Designing a minibinder for the toxin CcdB

The target is the toxin CcdB from Campylobacterales.

Target sequence: MAQFDIHRNNNLESAHEFPYLLDIQSDILSGLDTRVVVPLSENIKAIQHLNPVFEIENKSYVLLTQELAGVHKSALGEKCSSLRDKRSEVIASIDFMVSGF

Starting binder sequence: SGLLRAIRRILEEYRKDGKRILSDREYRKALAFADAIEDLYDQAEELARDGSKGRRATRTQGVATMMLTRLASFLARKAAQ

Every structure and outcome reported here was computed, not measured.

Step 1. The binder's leucine 40 was changed to isoleucine and phenylalanine 74 to proline. Leu40, in the second helix, had rested against the target's Ile47, Leu50 and Gln66, and Phe74, in the third, against its last residue, Phe101. Predicted recognition of the target deteriorated, so the starting design remained the current lead. Ile40 kept only Leu50, while Pro74 still reached Phe101. Isoleucine's earlier branching may have fitted poorly, and proline tends to disrupt helices.

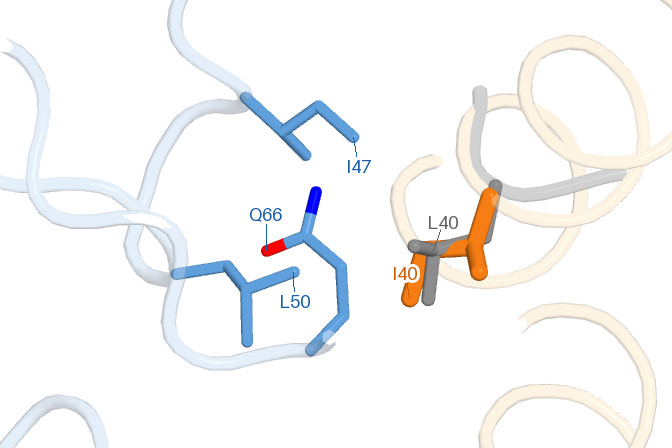
Leucine 40 to isoleucine near the target's Ile47, Leu50 and Gln66, with the old side chain gray, the new one orange and target residues blue. In every panel, a dashed line is a polar contact in that particular model; the text counts only contacts that most of the models share.

Step 2. In the third helix, methionine 67 became glutamine and leucine 71 became aspartate. Met67 had touched the target's Phe96 and Met97, and Leu71 its Phe101. Against the current lead, the computed outcome was strongly negative for binding, and the pair was dropped. The variant could not be placed reliably on the target. Polar and charged groups were probably costly to bury against such oily partners.

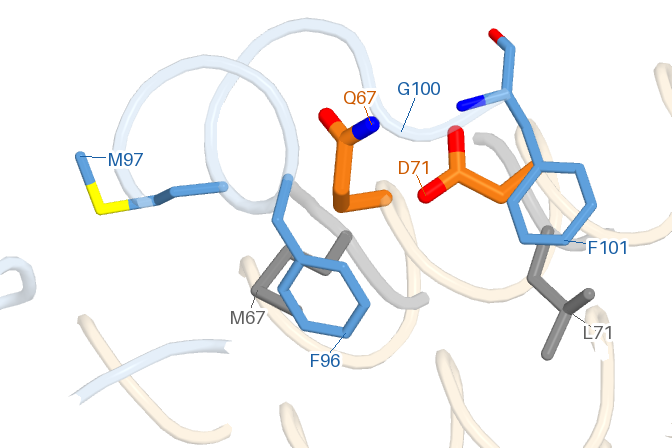
Methionine 67 to glutamine and leucine 71 to aspartate, overlaid on the earlier design's pose, with the target's Phe96, Met97, Gly100 and Phe101.

Step 3. Next came alanine 30 to isoleucine, in the second helix, and leucine 71 to tryptophan. Ala30 had only grazed the target's Phe101, while Leu71 lay against it. The variant's modelled engagement with the target faded, and neither mutation was kept. Both larger side chains met Phe101, and the binder's Arg70 gained a hydrogen bond to the backbone of the target's Ser99. These contacts do not explain the decline, though crowding is possible.

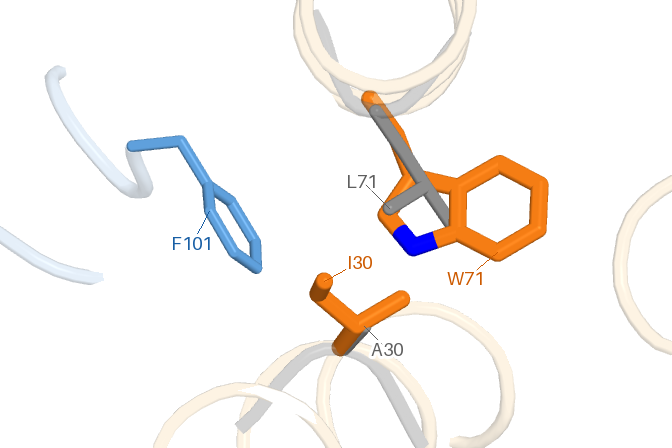
Leucine 71 to tryptophan and alanine 30 to isoleucine around the target's Phe101.

Step 4. This step swapped lysine 53 to arginine and arginine 56 to lysine. Lys53, in a loop, had scarcely reached the target's Glu17. Arg56, in the third helix, had formed salt bridges with the target's Glu17 and Glu67 and leaned on its Phe18. The binder was predicted to hold the target much more loosely, and the current lead stayed. No dependable binding arrangement emerged. With the charges conserved, shape may have mattered, since arginine's broad tip can span two carboxylates more readily than lysine's.

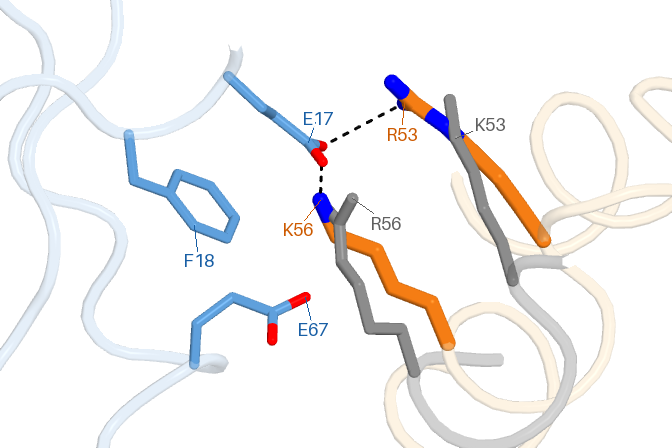
Arginine 56 to lysine and lysine 53 to arginine beside the target's Glu17, Phe18 and Glu67.

Step 5. Alanine 36, in the second helix, was mutated to asparagine, and arginine 70, in the third, to tryptophan. Ala36 had sat against the target's Phe96, and Arg70 against its Val98. The predicted complex was far less stable, so both were discarded. The binder's position became uncertain. A polar amide may have suited Phe96 poorly, or a rigid tryptophan may not have fitted where a flexible arginine did.

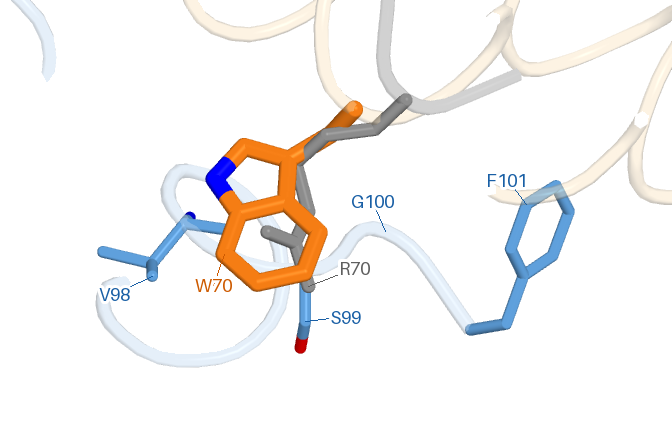
Arginine 70 to tryptophan beside the target's Val98, Ser99, Gly100 and Phe101.

Step 6. Leucine 71 went to lysine and phenylalanine 74 to methionine. Both original residues had pressed against the target's Phe101. Computed binding suffered, and the pair was set aside. Lys71 merely brushed the target's Gly100, Met74 found no lasting partner, and the binder's Met67 lost touch with the target's Phe96. Removing part of the hydrophobic cover around Phe101 was a plausible cause.

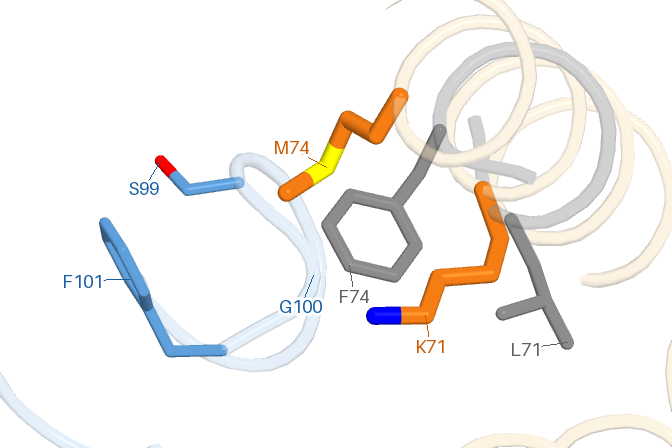
Phenylalanine 74 to methionine and leucine 71 to lysine near the target's Ser99, Gly100 and Phe101.

Step 7. The second helix received phenylalanine 33 to valine and alanine 36 to methionine. Phe33 had spanned the target's Phe96, Gly100 and Phe101, with Ala36 also touching Phe96. Recognition was predicted to deteriorate sharply, and the current lead was unchanged. There was no trustworthy structure of the complex. Valine probably covered less than the ring had, and methionine may have been too long for the space at 36.

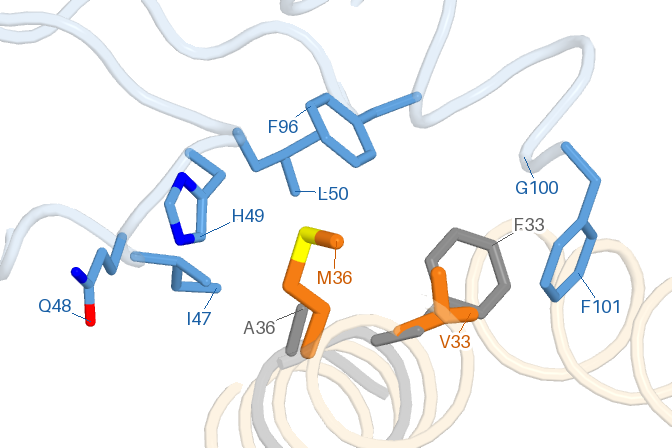
Alanine 36 to methionine and phenylalanine 33 to valine, with the target's Ile47 through Leu50, Phe96, Gly100 and Phe101.

Step 8. Aspartate 39 to tyrosine was paired with methionine 67 to isoleucine. Asp39, in the second helix, had lain against the target's Ile47, and Met67 against its Phe96 and Met97. The computed effect on binding was heavily negative, and neither was retained. The variant had no well-defined placement. Tyrosine may have been too bulky, or the branched isoleucine unable to mimic methionine's flexible reach.

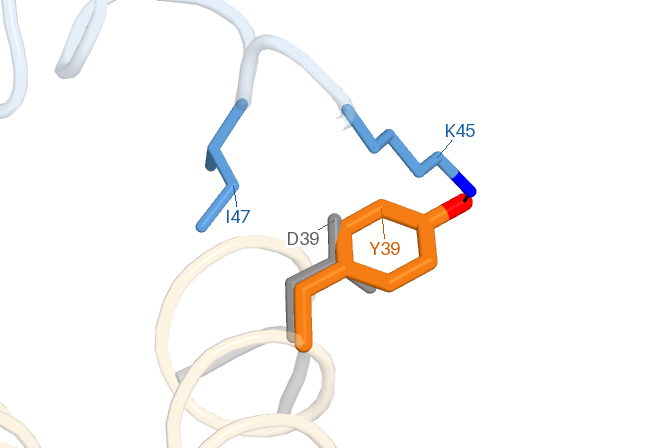
Aspartate 39 to tyrosine near the target's Lys45 and Ile47.

Step 9. Here the mutations were alanine 36 to valine and phenylalanine 74 to tyrosine. Ala36 had contacted the target's Phe96, and Phe74 its Phe101. Modelled engagement remained about steady, so the current lead was kept. Val36 added the target's Ile47, His49 and Leu50 to its contact with Phe96, and Tyr74 stayed on Phe101. A compact hydrophobe and a preserved ring seemed tolerable together, but the extra contacts brought no evident gain.

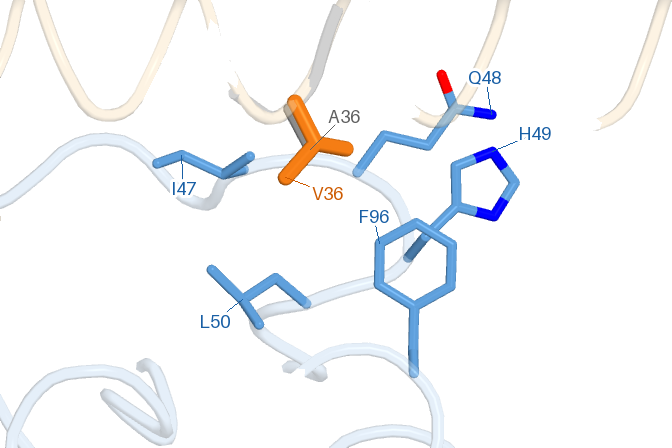
Alanine 36 to valine among the target's Ile47, Gln48, His49, Leu50 and Phe96.

Step 10. In the binder's second helix, leucine 40 became glutamate and leucine 47 became isoleucine. Leu40 had nestled against the target's Ile47, Leu50 and Gln66, whereas the binder's Leu47 had no consistent target contact. The variant was expected to bind far more loosely and was not adopted. Its position on the target was unresolved. A charge facing two hydrophobic side chains was the likelier problem, although the second mutation could have disturbed the helix.

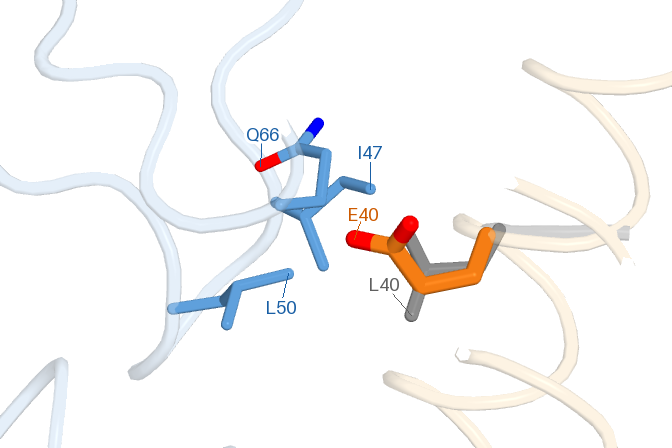
Leucine 40 to glutamate, overlaid on the earlier design's pose, with the target's Ile47, Leu50 and Gln66.

Step 11. Lysine 29 was changed to aspartate and arginine 59 to threonine. Lys29, in the second helix, had hydrogen-bonded to the backbone of the target's Gly100 and touched its Phe101. Arg59, in the third, had formed a salt bridge with the target's Glu67. The predicted complex was more stable, and this variant became the current lead. Asp29 only skimmed the target's Phe101, and Thr59 its Gln66, while the binder's Arg70 gained a hydrogen bond to the backbone of the target's Met97. The contacts offer little explanation, though shorter side chains may have let the helices settle better.

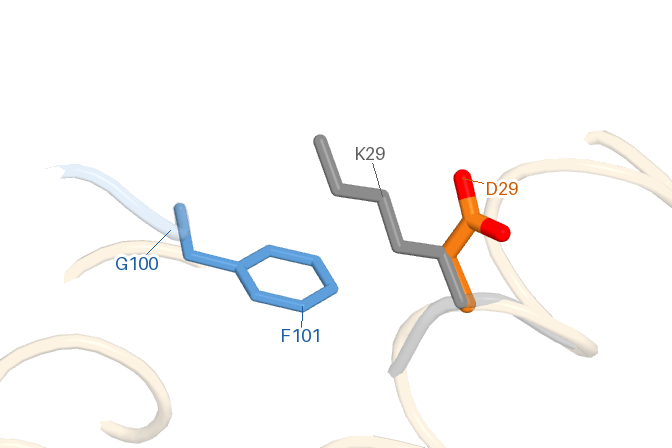
Lysine 29 to aspartate beside the target's Gly100 and Phe101.

Step 12. This step made leucine 40 to valine and glutamine 43 to methionine, one helical turn apart. Leu40 had touched the target's Ile47, Leu50 and Gln66, and Gln43 had met its Ile44 and hydrogen-bonded to Gln66. Computed binding suffered badly, and the lead from step 11 stayed. No credible arrangement was found. Valine has less reach than leucine and methionine lacks glutamine's amide, so the pair probably weakened both packing and hydrogen bonding.

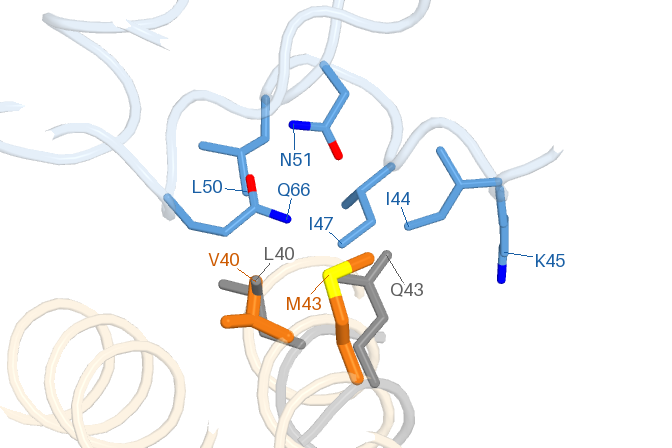
Glutamine 43 to methionine and leucine 40 to valine, with the target's Ile44, Lys45, Ile47, Leu50, Asn51 and Gln66.

Step 13. Phenylalanine 33 to valine was combined with methionine 66 to valine. Phe33 had covered the target's Phe96, Gly100 and Phe101, and Met66, in the third helix, had touched its Met97. Predicted recognition deteriorated, and both were dropped. Val33 kept the two phenylalanines but lost Gly100, and Val66 no longer held on to the target. The smaller side chains likely left this hydrophobic surface less well covered.

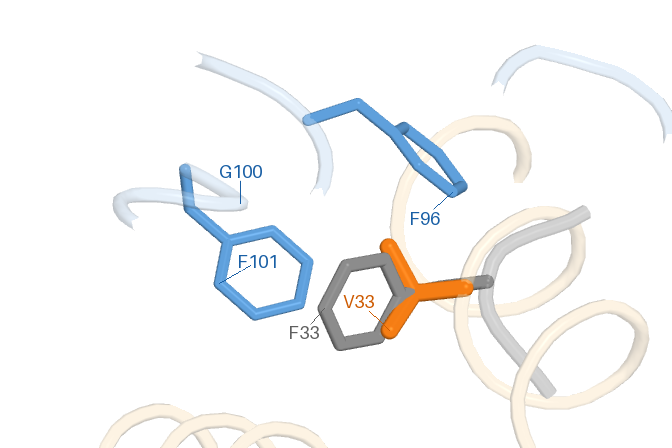
Phenylalanine 33 to valine beside the target's Phe96, Gly100 and Phe101.

Step 14. Phenylalanine 33 went to tyrosine and arginine 70 to lysine. Phe33 had lain across the target's Phe96, Gly100 and Phe101. Arg70 had touched the target's Val98 and hydrogen-bonded to the backbone of its Met97 and Gly100. The computed outcome was negative for binding, leaving the current lead in place. Tyr33 kept the ring's contacts and added hydrogen bonds to the backbone of Phe96 and Met97. Lys70 shifted to bond with the Val98 backbone and touch the target's Ser99. Lysine may have been a poorer partner for several backbone groups at once.

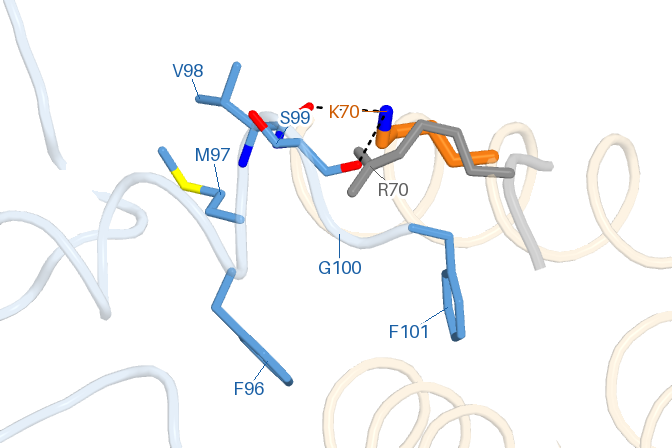
Arginine 70 to lysine along the target's Phe96 through Phe101.

Step 15. In the second helix, glutamate 26 became asparagine and alanine 32 became valine. Glu26 had no regular target partner, and Ala32 had only brushed the target's His49 and Phe96. Engagement was predicted to stay much the same, and the pair was not carried forward. Asn26 grazed the target's Phe101, and Val32 settled against His49. These positions probably lay too near the rim for modest changes to matter.

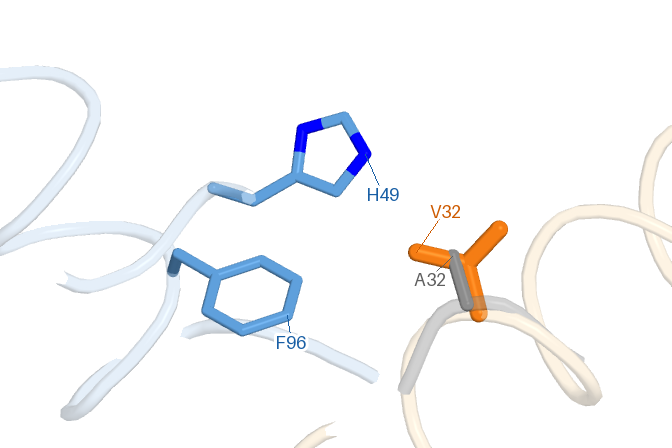
Alanine 32 to valine near the target's His49 and Phe96.

Step 16. The third helix received phenylalanine 74 to tyrosine and arginine 77 to isoleucine. Phe74 had rested on the target's Phe101, which Arg77 just reached. The modelled binder held the target much more loosely, so neither was kept. Tyr74 stayed on Phe101, Ile77 lost contact, and the binder's Arg70 gave up its links to the target's Met97 and Val98. Tyr74 had seemed tolerable in step 9, which cast suspicion on Ile77, although the lead and the accompanying mutation both differed.

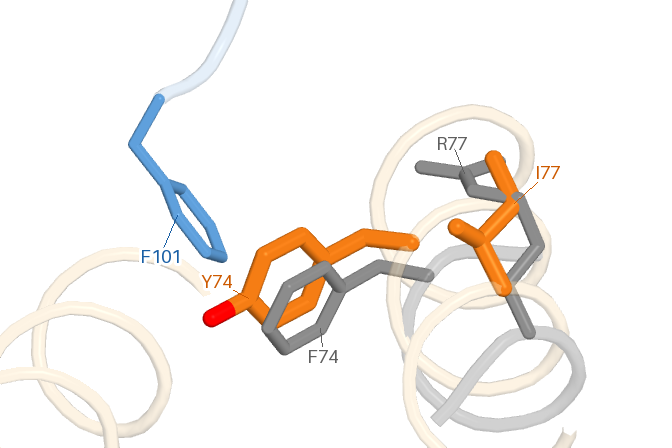
Phenylalanine 74 to tyrosine and arginine 77 to isoleucine beside the target's Phe101.

Step 17. Leucine 3 was mutated to arginine and phenylalanine 33 to tyrosine. Leu3, in the first helix, had made no sustained target contact, while Phe33 touched the target's Phe96, Gly100 and Phe101. The predicted complex was more stable, and the variant became the current lead. Arg3 stayed off the target, and Tyr33 kept all three contacts. The binder's Arg70 traded its links to the target's Met97 and Val98 for a hydrogen bond to the Phe101 backbone. Neither mutation could be credited alone, but the result suggested that Lys70 had been the liability in step 14.

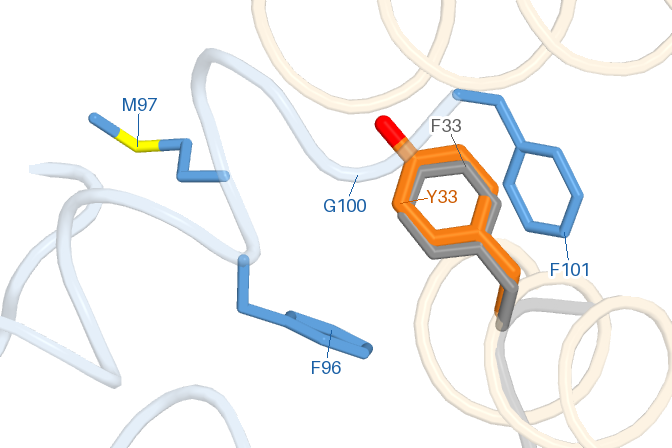
Phenylalanine 33 to tyrosine with the target's Phe96, Met97, Gly100 and Phe101.

The best design came from step 17 and carried four mutations: leucine 3 to arginine, lysine 29 to aspartate, phenylalanine 33 to tyrosine and arginine 59 to threonine. Its interface was modelled with confidence, and its predicted binding was far better than that of the starting design.

Final binder sequence: SGRLRAIRRILEEYRKDGKRILSDREYRDALAYADAIEDLYDQAEELARDGSKGRRATTTQGVATMMLTRLASFLARKAAQ

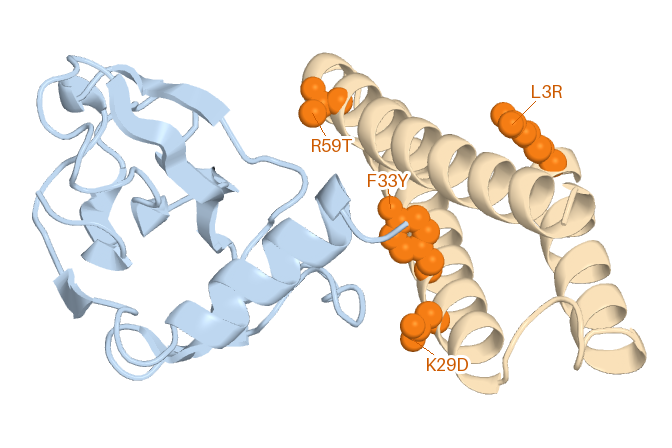
The whole final complex, with the target pale blue, the binder pale orange and side chains that differ from the start as orange spheres.

Because mutations came in pairs, the preferences at single positions are inferences. The predictions favored hydrophobic cover for the target's Phe96, Met97 and Phe101. On the binder, that meant aromatic rings at 33 and 74, a small nonpolar residue at 36, methionines at 66 and 67, and leucine at 71. They also favored binder Leu40 against the target's Ile47, Leu50 and Gln66, flanked by Asp39 on Ile47 and Gln43 hydrogen-bonding to Gln66.

Among charged binder residues, the predictions favored Arg56 between the target's Glu17 and Glu67, Lys53 beside Glu17, and Arg70 against the backbone of the target's tail, possibly helped by Arg77. The polar contacts of binder Lys29 and Arg59 appeared dispensable. The changes to avoid, by these predictions, were putting polar or charged groups at 36, 40, 67 or 71, shortening or branching the side chains at 33, 40, 66 or 67, crowding the target's Phe101, and substituting lysine for arginine at 56 or 70.